Nanobody Design Against a YxeA Family Protein

The surface this nanobody covers is a set of strands and adjoining loops on a YxeA family protein from the Bacillus cereus group. It mixes aromatic side chains, charged groups and exposed backbone.

Target sequence: MYYVQITTDAKIKSGVSKEGNKYTEYNYELQGFDENGNEKTVKFNGFKELRKEAFLRVFHSDKKGVTAWEEVKKDELPGKVKEKLDVK

Starting nanobody: QVQLVETGGGLVQAGGSLRLSCAASGSTSDLSYMGWFRQAPGKEREFVATILLIRGRPYYADSVKGRFTISRDNGKNMVYLQMHSLKPEDTAIYYCAALEYGGPDDPLGFDYWGQGTQVTVSS

A model of the two together, with the target as the first chain:
Amino acid sequence: MYYVQITTDAKIKSGVSKEGNKYTEYNYELQGFDENGNEKTVKFNGFKELRKEAFLRVFHSDKKGVTAWEEVKKDELPGKVKEKLDVK
Amino acid sequence: QVQLVETGGGLVQAGGSLRLSCAASGSTSDLSYMGWFRQAPGKEREFVATILLIRGRPYYADSVKGRFTISRDNGKNMVYLQMHSLKPEDTAIYYCAALEYGGPDDPLGFDYWGQGTQVTVSS
């Protein structure tokens, strides 16, 4: 799993489904760190913009890539992650 | 395919308690979140509580924090919503929902929905 901070606006993509319904997709590409401080570019998308400066724990499987995320508090970040994300 | 079935709704006086249950069946191994949304007449469907199945970590809407508790069984196929200190504004149809991909609280990200169970809180 990787930790990210929402430091940028989402890249917004609008489209129309096969059924003709309009949708808005919010794409994030953020630098993430595992509990040991190893870095990875984390990409995911949702249907709403996430709160700026929020910290996320992002779940990942080798087969599927990103599967889920959750907001975490600053004090829930591993020490190495705090250093890498420059948390003050 | 995932099927979700809610039980436990009903009529209760303000200050009372109810416990909702949701049973998931079908291809449940790829589910990441399960939980509850609600819709009052004339209002949009809103987040109530979800649980991240891999960690058992709950998420609550601010309006229900301290009053509602979401939980799951060890097999991750049953999810419960224990509701205490119910208020008339909690009156709604409560929907069980599940997703394979995404975050805890956006109804547009949830793939599977139950039929709903009515909760009515009288003053």
């Amino acid at each position: 799993m990787y930790y990210v901070q929402i430091t940028t606006d989402a890249k917004i993509k609008s489209g129309v489904s096969k059924e003709g319904n309009k949708y808005t997709e919010y794409n994030y590409e953020l630098q993430g760190f595992d509990e040991n401080g190893n870095e990875k570019t984390v990409k995911f998308n949702g249907f709403k913009e996430l709160r700026k400066e929020a910290f996320l724990r992002v779940f990942h499987s080798d087969k599927k890539g990103v599967t889920a995320w959750e907001e975490v508090k600053k004090d829930e970040l591993p020490g190495k992650v705090k250093e890498k994300l420059d948390v003050k | 395919q995932v099927q979700l079935v809610e039980t436990g709704g009903g009529l209760v006086q303000a200050g009372g308690s109810l416990r909702l249950s949701c049973a998931a069946s079908g291809s449940t191994s790829d589910l990441s979140y399960m939980g509850w949304f609600r819709q009052a007449p004339g209002k949009e469907r809103e987040f109530v509580a979800t649980i991240l199945l891999i960690r058992g970590r709950p998420y609550y809407a601010d309006s229900v924090k301290g009053r509602f508790t979401i939980s799951r069984d060890n097999g991750k196929n049953m999810v419960y919503l224990q509701m205490h200190s119910l208020k008339p504004e909690d009156t709604a149809i409560y929907y069980c929902a599940a997703l394979e991909y995404g975050g805890p609280d956006d109804p547009l990200g949830f793939d599977y929905w139950g039929q709903g169970t009515q909760v009515t809180v009288s003053s």

Numbering runs sequentially along each chain, without an antibody scheme. Every structure here is computed, and every statement about binding is inferred from those structures without measurement. Each candidate is compared with the template, the best design up to that point.

Candidate 1. The replacement G103→D is in CDR3, where the glycine only grazes the target's W69. What it does, basically, is cut predicted binding sharply. No reliable pose emerges, so there are no new contacts to read. The loop may need glycine's flexibility, or may lack room for a side chain here. The template stays.

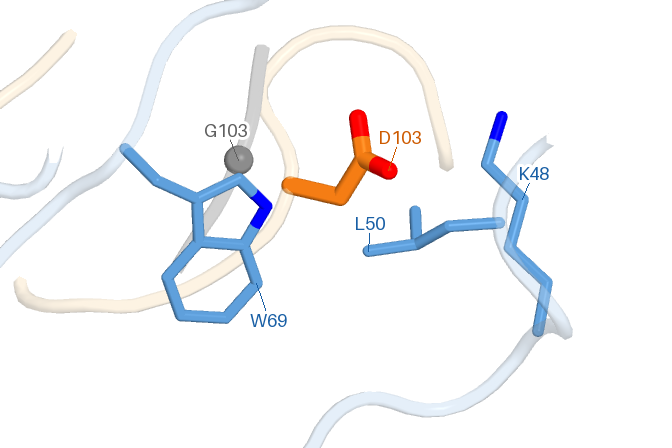
G103→D laid onto the earlier pose near target K48, L50 and W69, with the old side chain gray, the new one orange and target residues blue. Dashes in these pictures mark polar contacts in a single prediction; a bond that most other predictions lack is treated as absent in the text.

Candidate 2. G109→A changes another CDR3 glycine, which brushes the target's F47. From what the model says, it likely enhances binding. The alanine now packs against F47, and its methyl group probably fills a small gap beside the aromatic ring. This candidate becomes the template.

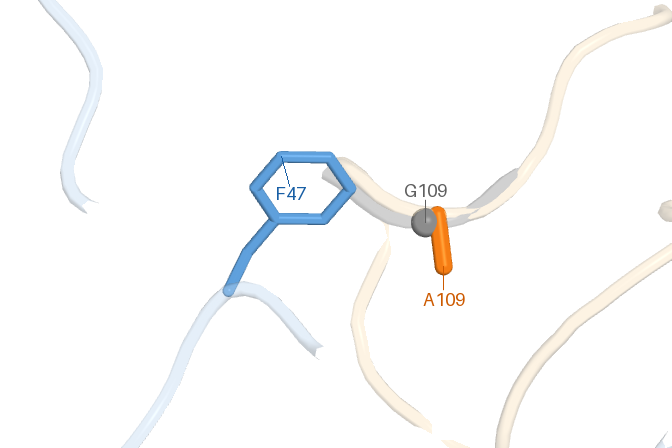
G109→A beside target F47.

Candidate 3. P107→I replaces a CDR3 proline that has no lasting contact with the target. Given this replacement, the binder is predicted to bind the target better. Isoleucine makes no lasting contact either, so the contacts do not explain the gain, though removing proline's ring may let the loop settle differently. I107 is carried forward.

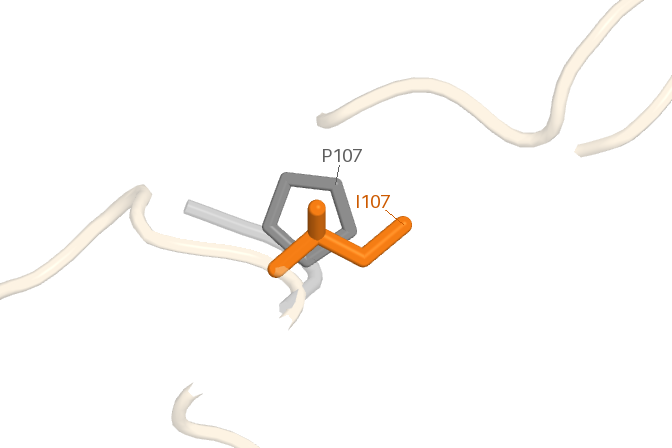
P107→I, with no target residue close enough to be drawn.

Candidate 4. A109→G and F110→A come together in CDR3. The alanine rests on the target's F47, while the phenylalanine has no steady target contact. What the pair does is reduce predicted binding. G109 again only skims F47. In CDR2, the binder's Y59 loses its hydrogen bond to target E70, and the binder's R57 loses its salt bridge to target E76 while gaining a hydrogen bond to the E71 backbone. Losing the methyl group plausibly accounts for some of the decline, but the role of F110 is not isolated. Neither replacement is kept.

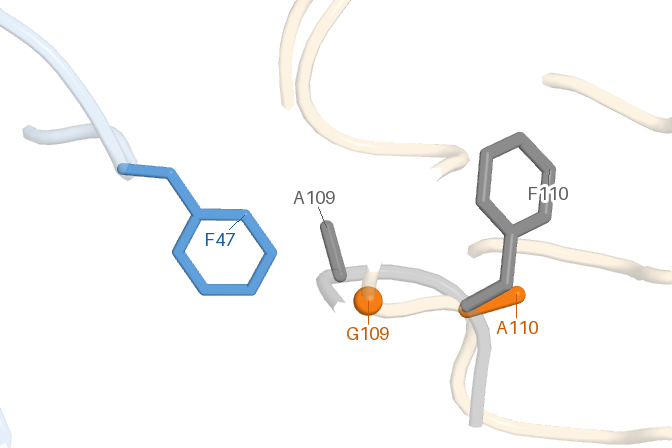
A109→G and F110→A near target F47, with the old binder laid onto the new pose.

Candidate 5. Y33→L in CDR1 is paired with R57→F in CDR2. The tyrosine hydrogen-bonds to the backbone of target W69. The arginine forms salt bridges with target E70 and E76, but also lies near the target's own R57, a like charge. According to the model, the pair likely diminishes binding greatly. No dependable pose is found. Neither new side chain can make the old polar contacts, and either change could be responsible. The template stands.

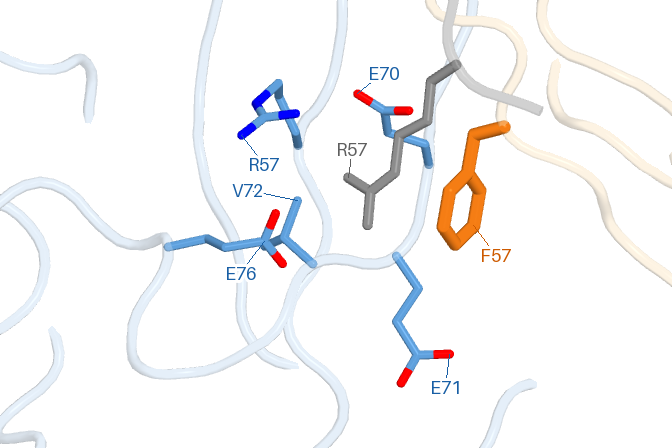
R57→F near target R57, E70, E71, V72 and E76.

Candidate 6. D106→V alters a CDR3 aspartate that packs against target F47 and K48 and hydrogen-bonds to the F47 backbone. With this replacement, the binder is expected to bind much worse. Valine keeps only the packing on F47. The binder's L108 also leaves F47, while its P104 moves against target W69 and E70. A branched, nonpolar side chain seems to suit the spot beside K48 poorly and to disturb the loop. D106 stays.

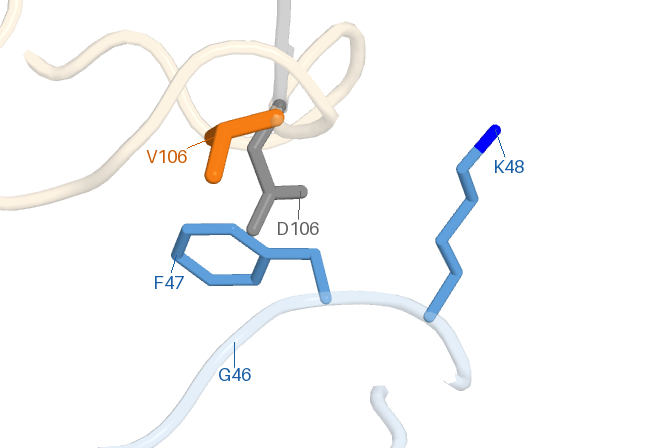
D106→V beside target G46, F47 and K48.

Candidate 7. R57→S and Y59→F both lie in CDR2. The arginine pairs with target E70 and E76 close to the target's R57, and the tyrosine packs on and hydrogen-bonds to E70. What these replacements do, basically, is boost predicted binding. Serine now hydrogen-bonds to E70, the binder's F59 has no steady contact, and its Y33 gains packing on target A68. Relief of the repulsion between arginines may outweigh the lost salt bridges, although neither replacement can be credited separately. Both enter the template.

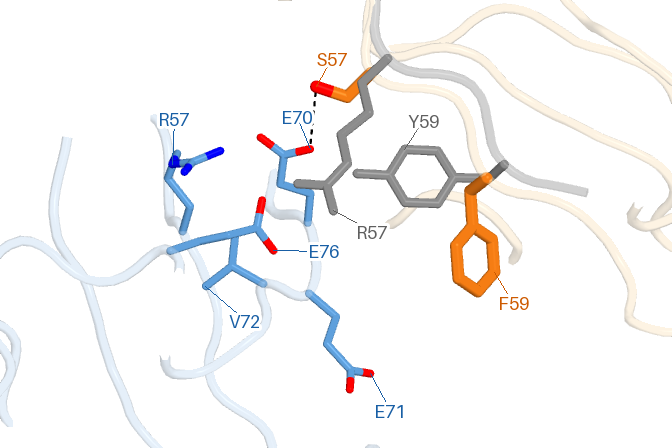
R57→S and Y59→F near target R57, E70, E71, V72 and E76.

Candidate 8. D30→L in CDR1 accompanies L52→R in CDR2. The aspartate forms a salt bridge with target K64, and the leucine lies against target F59 and E70. From what the model says, the pair likely weakens binding severely. The binder has no trustworthy pose. One change removes a charge pair, and the other puts a long cation at a packing site near the target's R57, so either could do harm. Both are dropped.

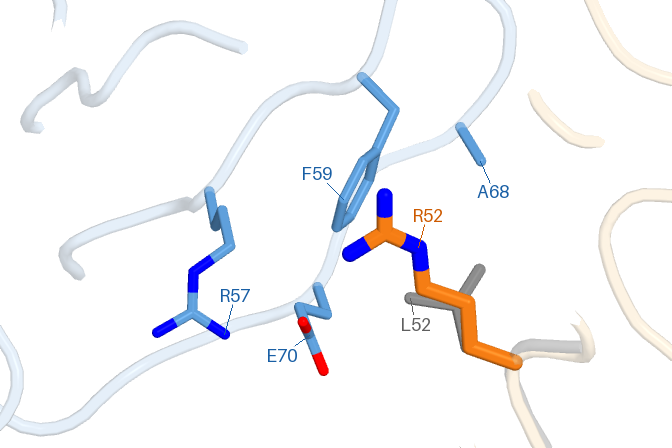
L52→R laid onto the earlier pose, near target R57, F59, A68 and E70.

Candidate 9. D105→S changes the CDR3 aspartate that lies against target K48 and forms a salt bridge with it. If the binder is given this replacement, it is predicted to bind far worse. The model cannot place it with confidence. Serine is polar but shorter and uncharged, which suggests that the charge pair with K48 helps anchor the loop. The template keeps D105.

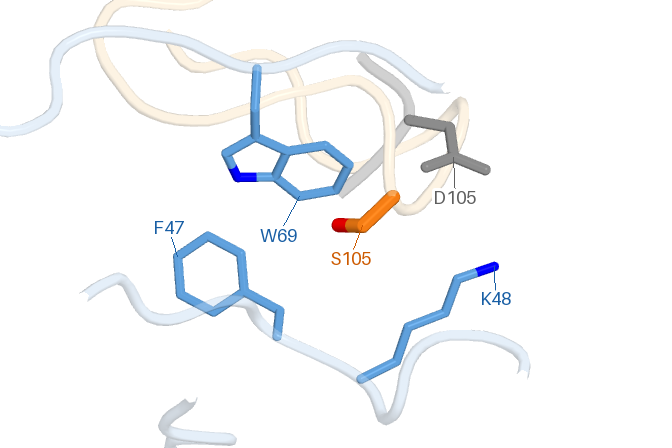
D105→S near target F47, K48 and W69.

Candidate 10. Y33→S replaces the CDR1 tyrosine that packs on target A68 and hydrogen-bonds to the W69 backbone. Its basic effect is a large drop in predicted binding. Serine makes no steady contact: it has a hydroxyl, but presumably lacks the reach and packing surface of the ring. Losing this tyrosine may therefore also explain candidate 5. Y33 is retained.

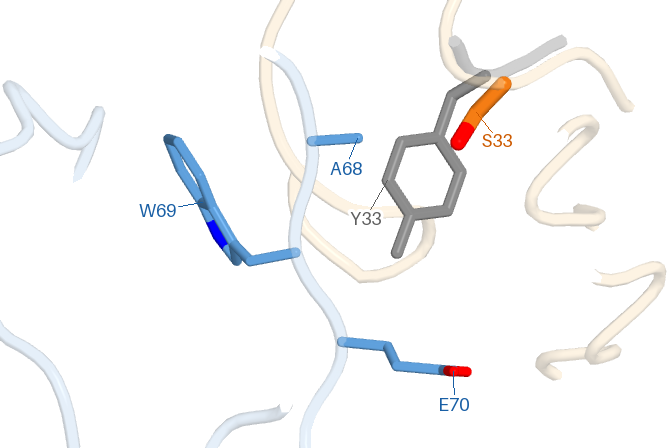
Y33→S beside target A68, W69 and E70.

Candidate 11. R55→K changes a CDR2 arginine that packs against target F59 and the like-charged R57 and forms a salt bridge with E70. The model suggests that it has little or no effect on binding. Lysine keeps the packing and the nearby like charge but loses the salt bridge. That bridge thus appears dispensable, and the long side chain may matter more. The template keeps R55.

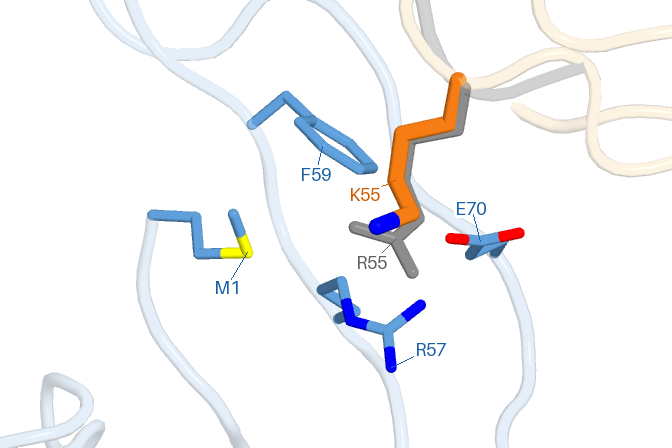
R55→K near target M1, R57, F59 and E70.

Candidate 12. G102→F and A109→Y are both in CDR3. The glycine makes backbone-to-backbone hydrogen bonds with target T67 and W69, and the alanine sits against F47. Given both, the binder is expected to bind the target worse. The pose shifts. F102 packs widely, including on target F44, F47 and W69, and its backbone bonds to V66 instead, while Y109 lies on target Y23, E25 and N45. The binder's L52 leaves target F59, and its Y101 loses the bond to the N45 backbone. The added bulk probably displaces a better fit, though the pair does not show which ring is responsible. Neither is kept.

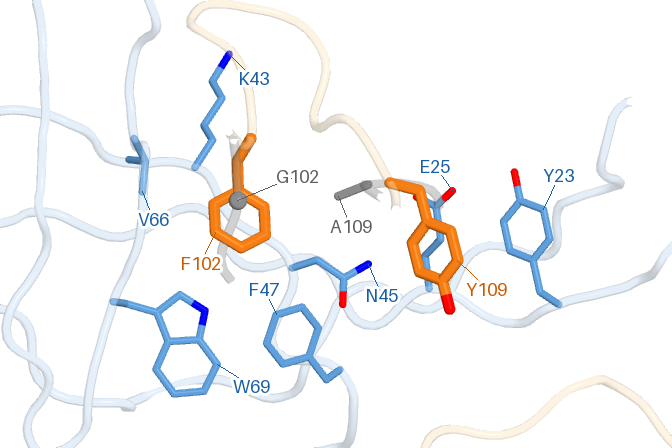
G102→F and A109→Y near target Y23, E25, N45, F47, V66 and W69, with the old binder laid onto the new pose.

Candidate 13. A109→W puts tryptophan in place of the CDR3 alanine that touches target F47. What this does, basically, is reduce predicted binding a great deal. The indole spreads over target N45, G46 and F47, but the binder's D105 and D106 stop packing on K48, and D106 loses its bond to the F47 backbone. A space that suits a methyl group seems unable to take a large ring without moving the loop. A109 stays.

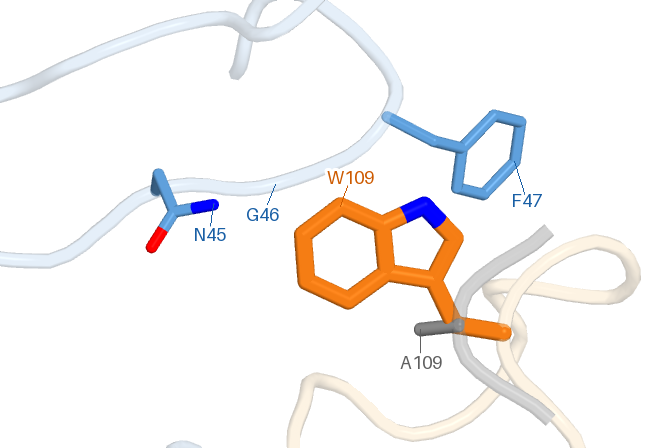
A109→W beside target N45, G46 and F47.

Candidate 14. E100→D and Y101→D change neighbors in CDR3. The glutamate makes only glancing contact with target T67. The tyrosine packs on target N45, V66, T67 and W69 and hydrogen-bonds to both the side chain and backbone of N45. From what the model says, the pair likely diminishes binding drastically. The binder takes a different pose, with D101 forming a salt bridge to target K64 and D100 making no steady contact. Loss of the well-packed tyrosine is the likelier cause, though it is not tested alone. The template is unchanged.

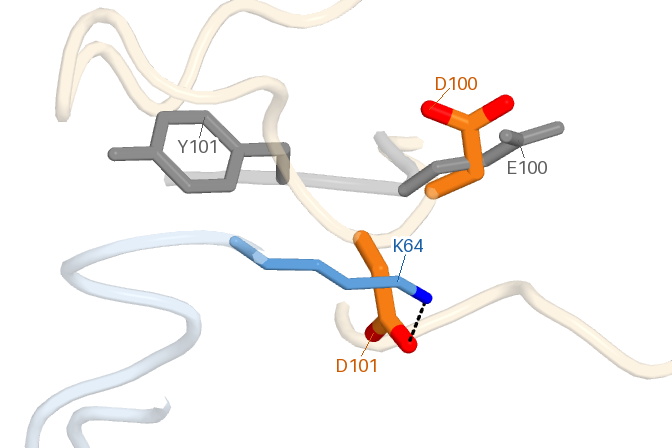
E100→D and Y101→D near target K64, with the old binder laid onto the new pose.

Candidate 15. A109→Y now comes alone, replacing the alanine against target F47. With it, the binder is predicted to bind less well. Tyrosine hydrogen-bonds to the backbone of target N45 and G46 and packs on G46, F47 and W69. Meanwhile the binder's Y101 stops packing on N45, D105 stops packing on K48, and D106 loses its bond to the F47 backbone. Like tryptophan, it seems to crowd its neighbors, with its new hydrogen bonds perhaps softening the cost. Alanine remains.

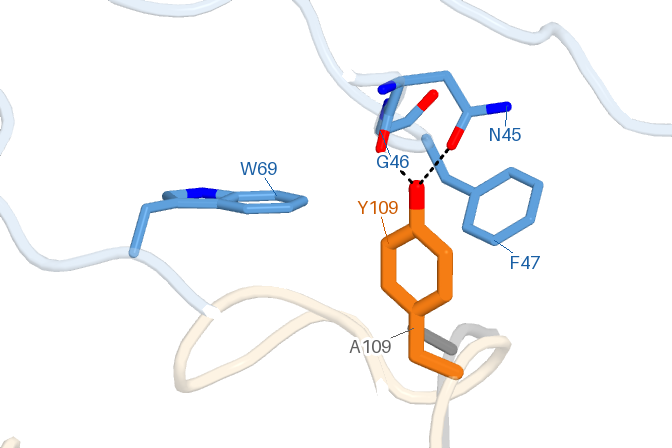
A109→Y beside target N45, G46, F47 and W69.

Candidate 16. P104→V replaces a CDR3 proline in faint contact with target W69. What it does is lower predicted binding steeply. The binder adopts another pose, in which valine just brushes target K64. So light an original contact explains little, and the proline more probably serves to hold the loop's shape. P104 is kept.

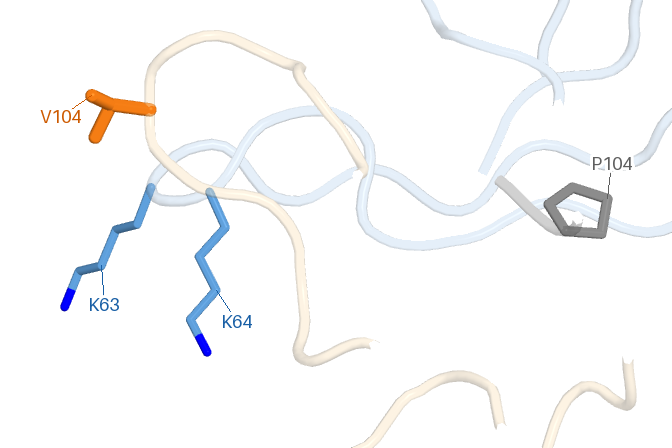
P104→V near target K63 and K64, with the old binder laid onto the new pose.

Candidate 17. D106→H returns to the aspartate that packs on target F47 and K48 and bonds to the F47 backbone. By the model's account, it likely leaves binding about the same. Histidine loses the hydrogen bond but packs on both residues. The binder's L108 gains contact with target Y23, and D105 loses its packing on K48. Compared with valine, this suggests that a polar side chain lying against K48 matters more here than the negative charge or the backbone bond. The template keeps D106.

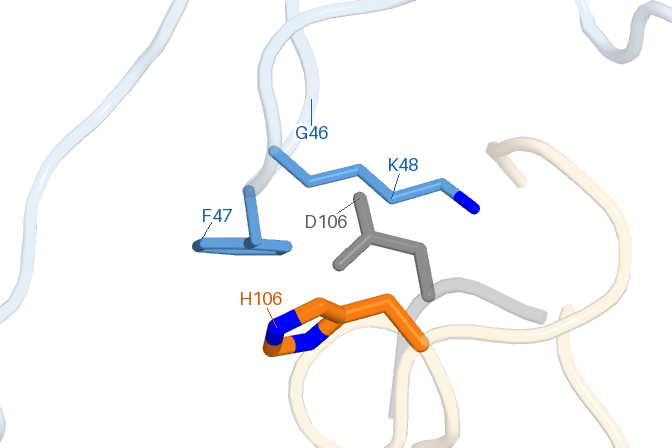
D106→H beside target G46, F47 and K48.

Candidate 18. G103→A adds a methyl group to the CDR3 glycine that grazes target W69. Given this replacement, the binder is expected to bind much worse. As with aspartate, no reliable pose is found. Since a small, neutral side chain also fares badly, tight space or a backbone shape peculiar to glycine is a better explanation than charge. G103 stays.

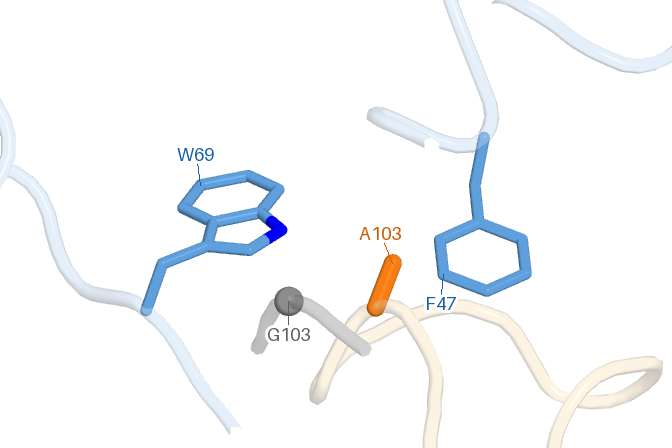
G103→A near target F47 and W69.

The best design overall is candidate 7, which carries R57→S, Y59→F, P107→I and G109→A. Its interface is modelled with confidence, and it is predicted to bind far better than the starting nanobody.

Final sequence: QVQLVETGGGLVQAGGSLRLSCAASGSTSDLSYMGWFRQAPGKEREFVATILLIRGSPFYADSVKGRFTISRDNGKNMVYLQMHSLKPEDTAIYYCAALEYGGPDDILAFDYWGQGTQVTVSS

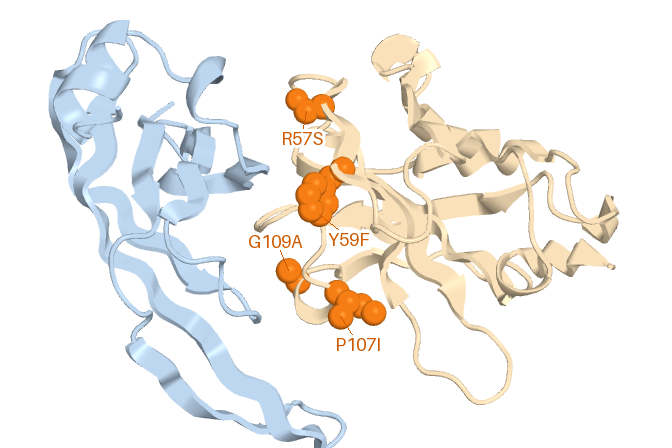
The whole final complex, with the target pale blue, the binder pale orange and the side chains that differ from the start shown as orange spheres.

The predictions favor a binder that fits closely along the target strand from V66 to W69. On the binder, Y33 supplies a ring long enough to bond to the strand's backbone, G102 pairs with that backbone directly, and Y101 packs across it toward target N45. Glycine at 103 and proline at 104 appear to preserve the loop shape this requires.

Around target F47 and K48, the predictions favor a negative charge at binder position 105, a polar residue such as aspartate or histidine at 106, and the small methyl group of alanine at 109, with L108 also resting on F47. Isoleucine is preferred to proline at 107, for reasons the contacts leave open. Around target R57, F59 and E70, the favored design packs with L52, I54 and arginine or lysine at 55, and combines S57 with F59. It also keeps binder D30 opposite target K64, although neither D30 nor L52 is tested alone.

The changes to avoid, according to these predictions, are a side chain at 103, valine at 104 or 106, a large ring at 109, and loss of the charge at 105 or the tyrosine at 33, and probably the one at 101. Extra contacts bring little when they push the rest of CDR3 out of place.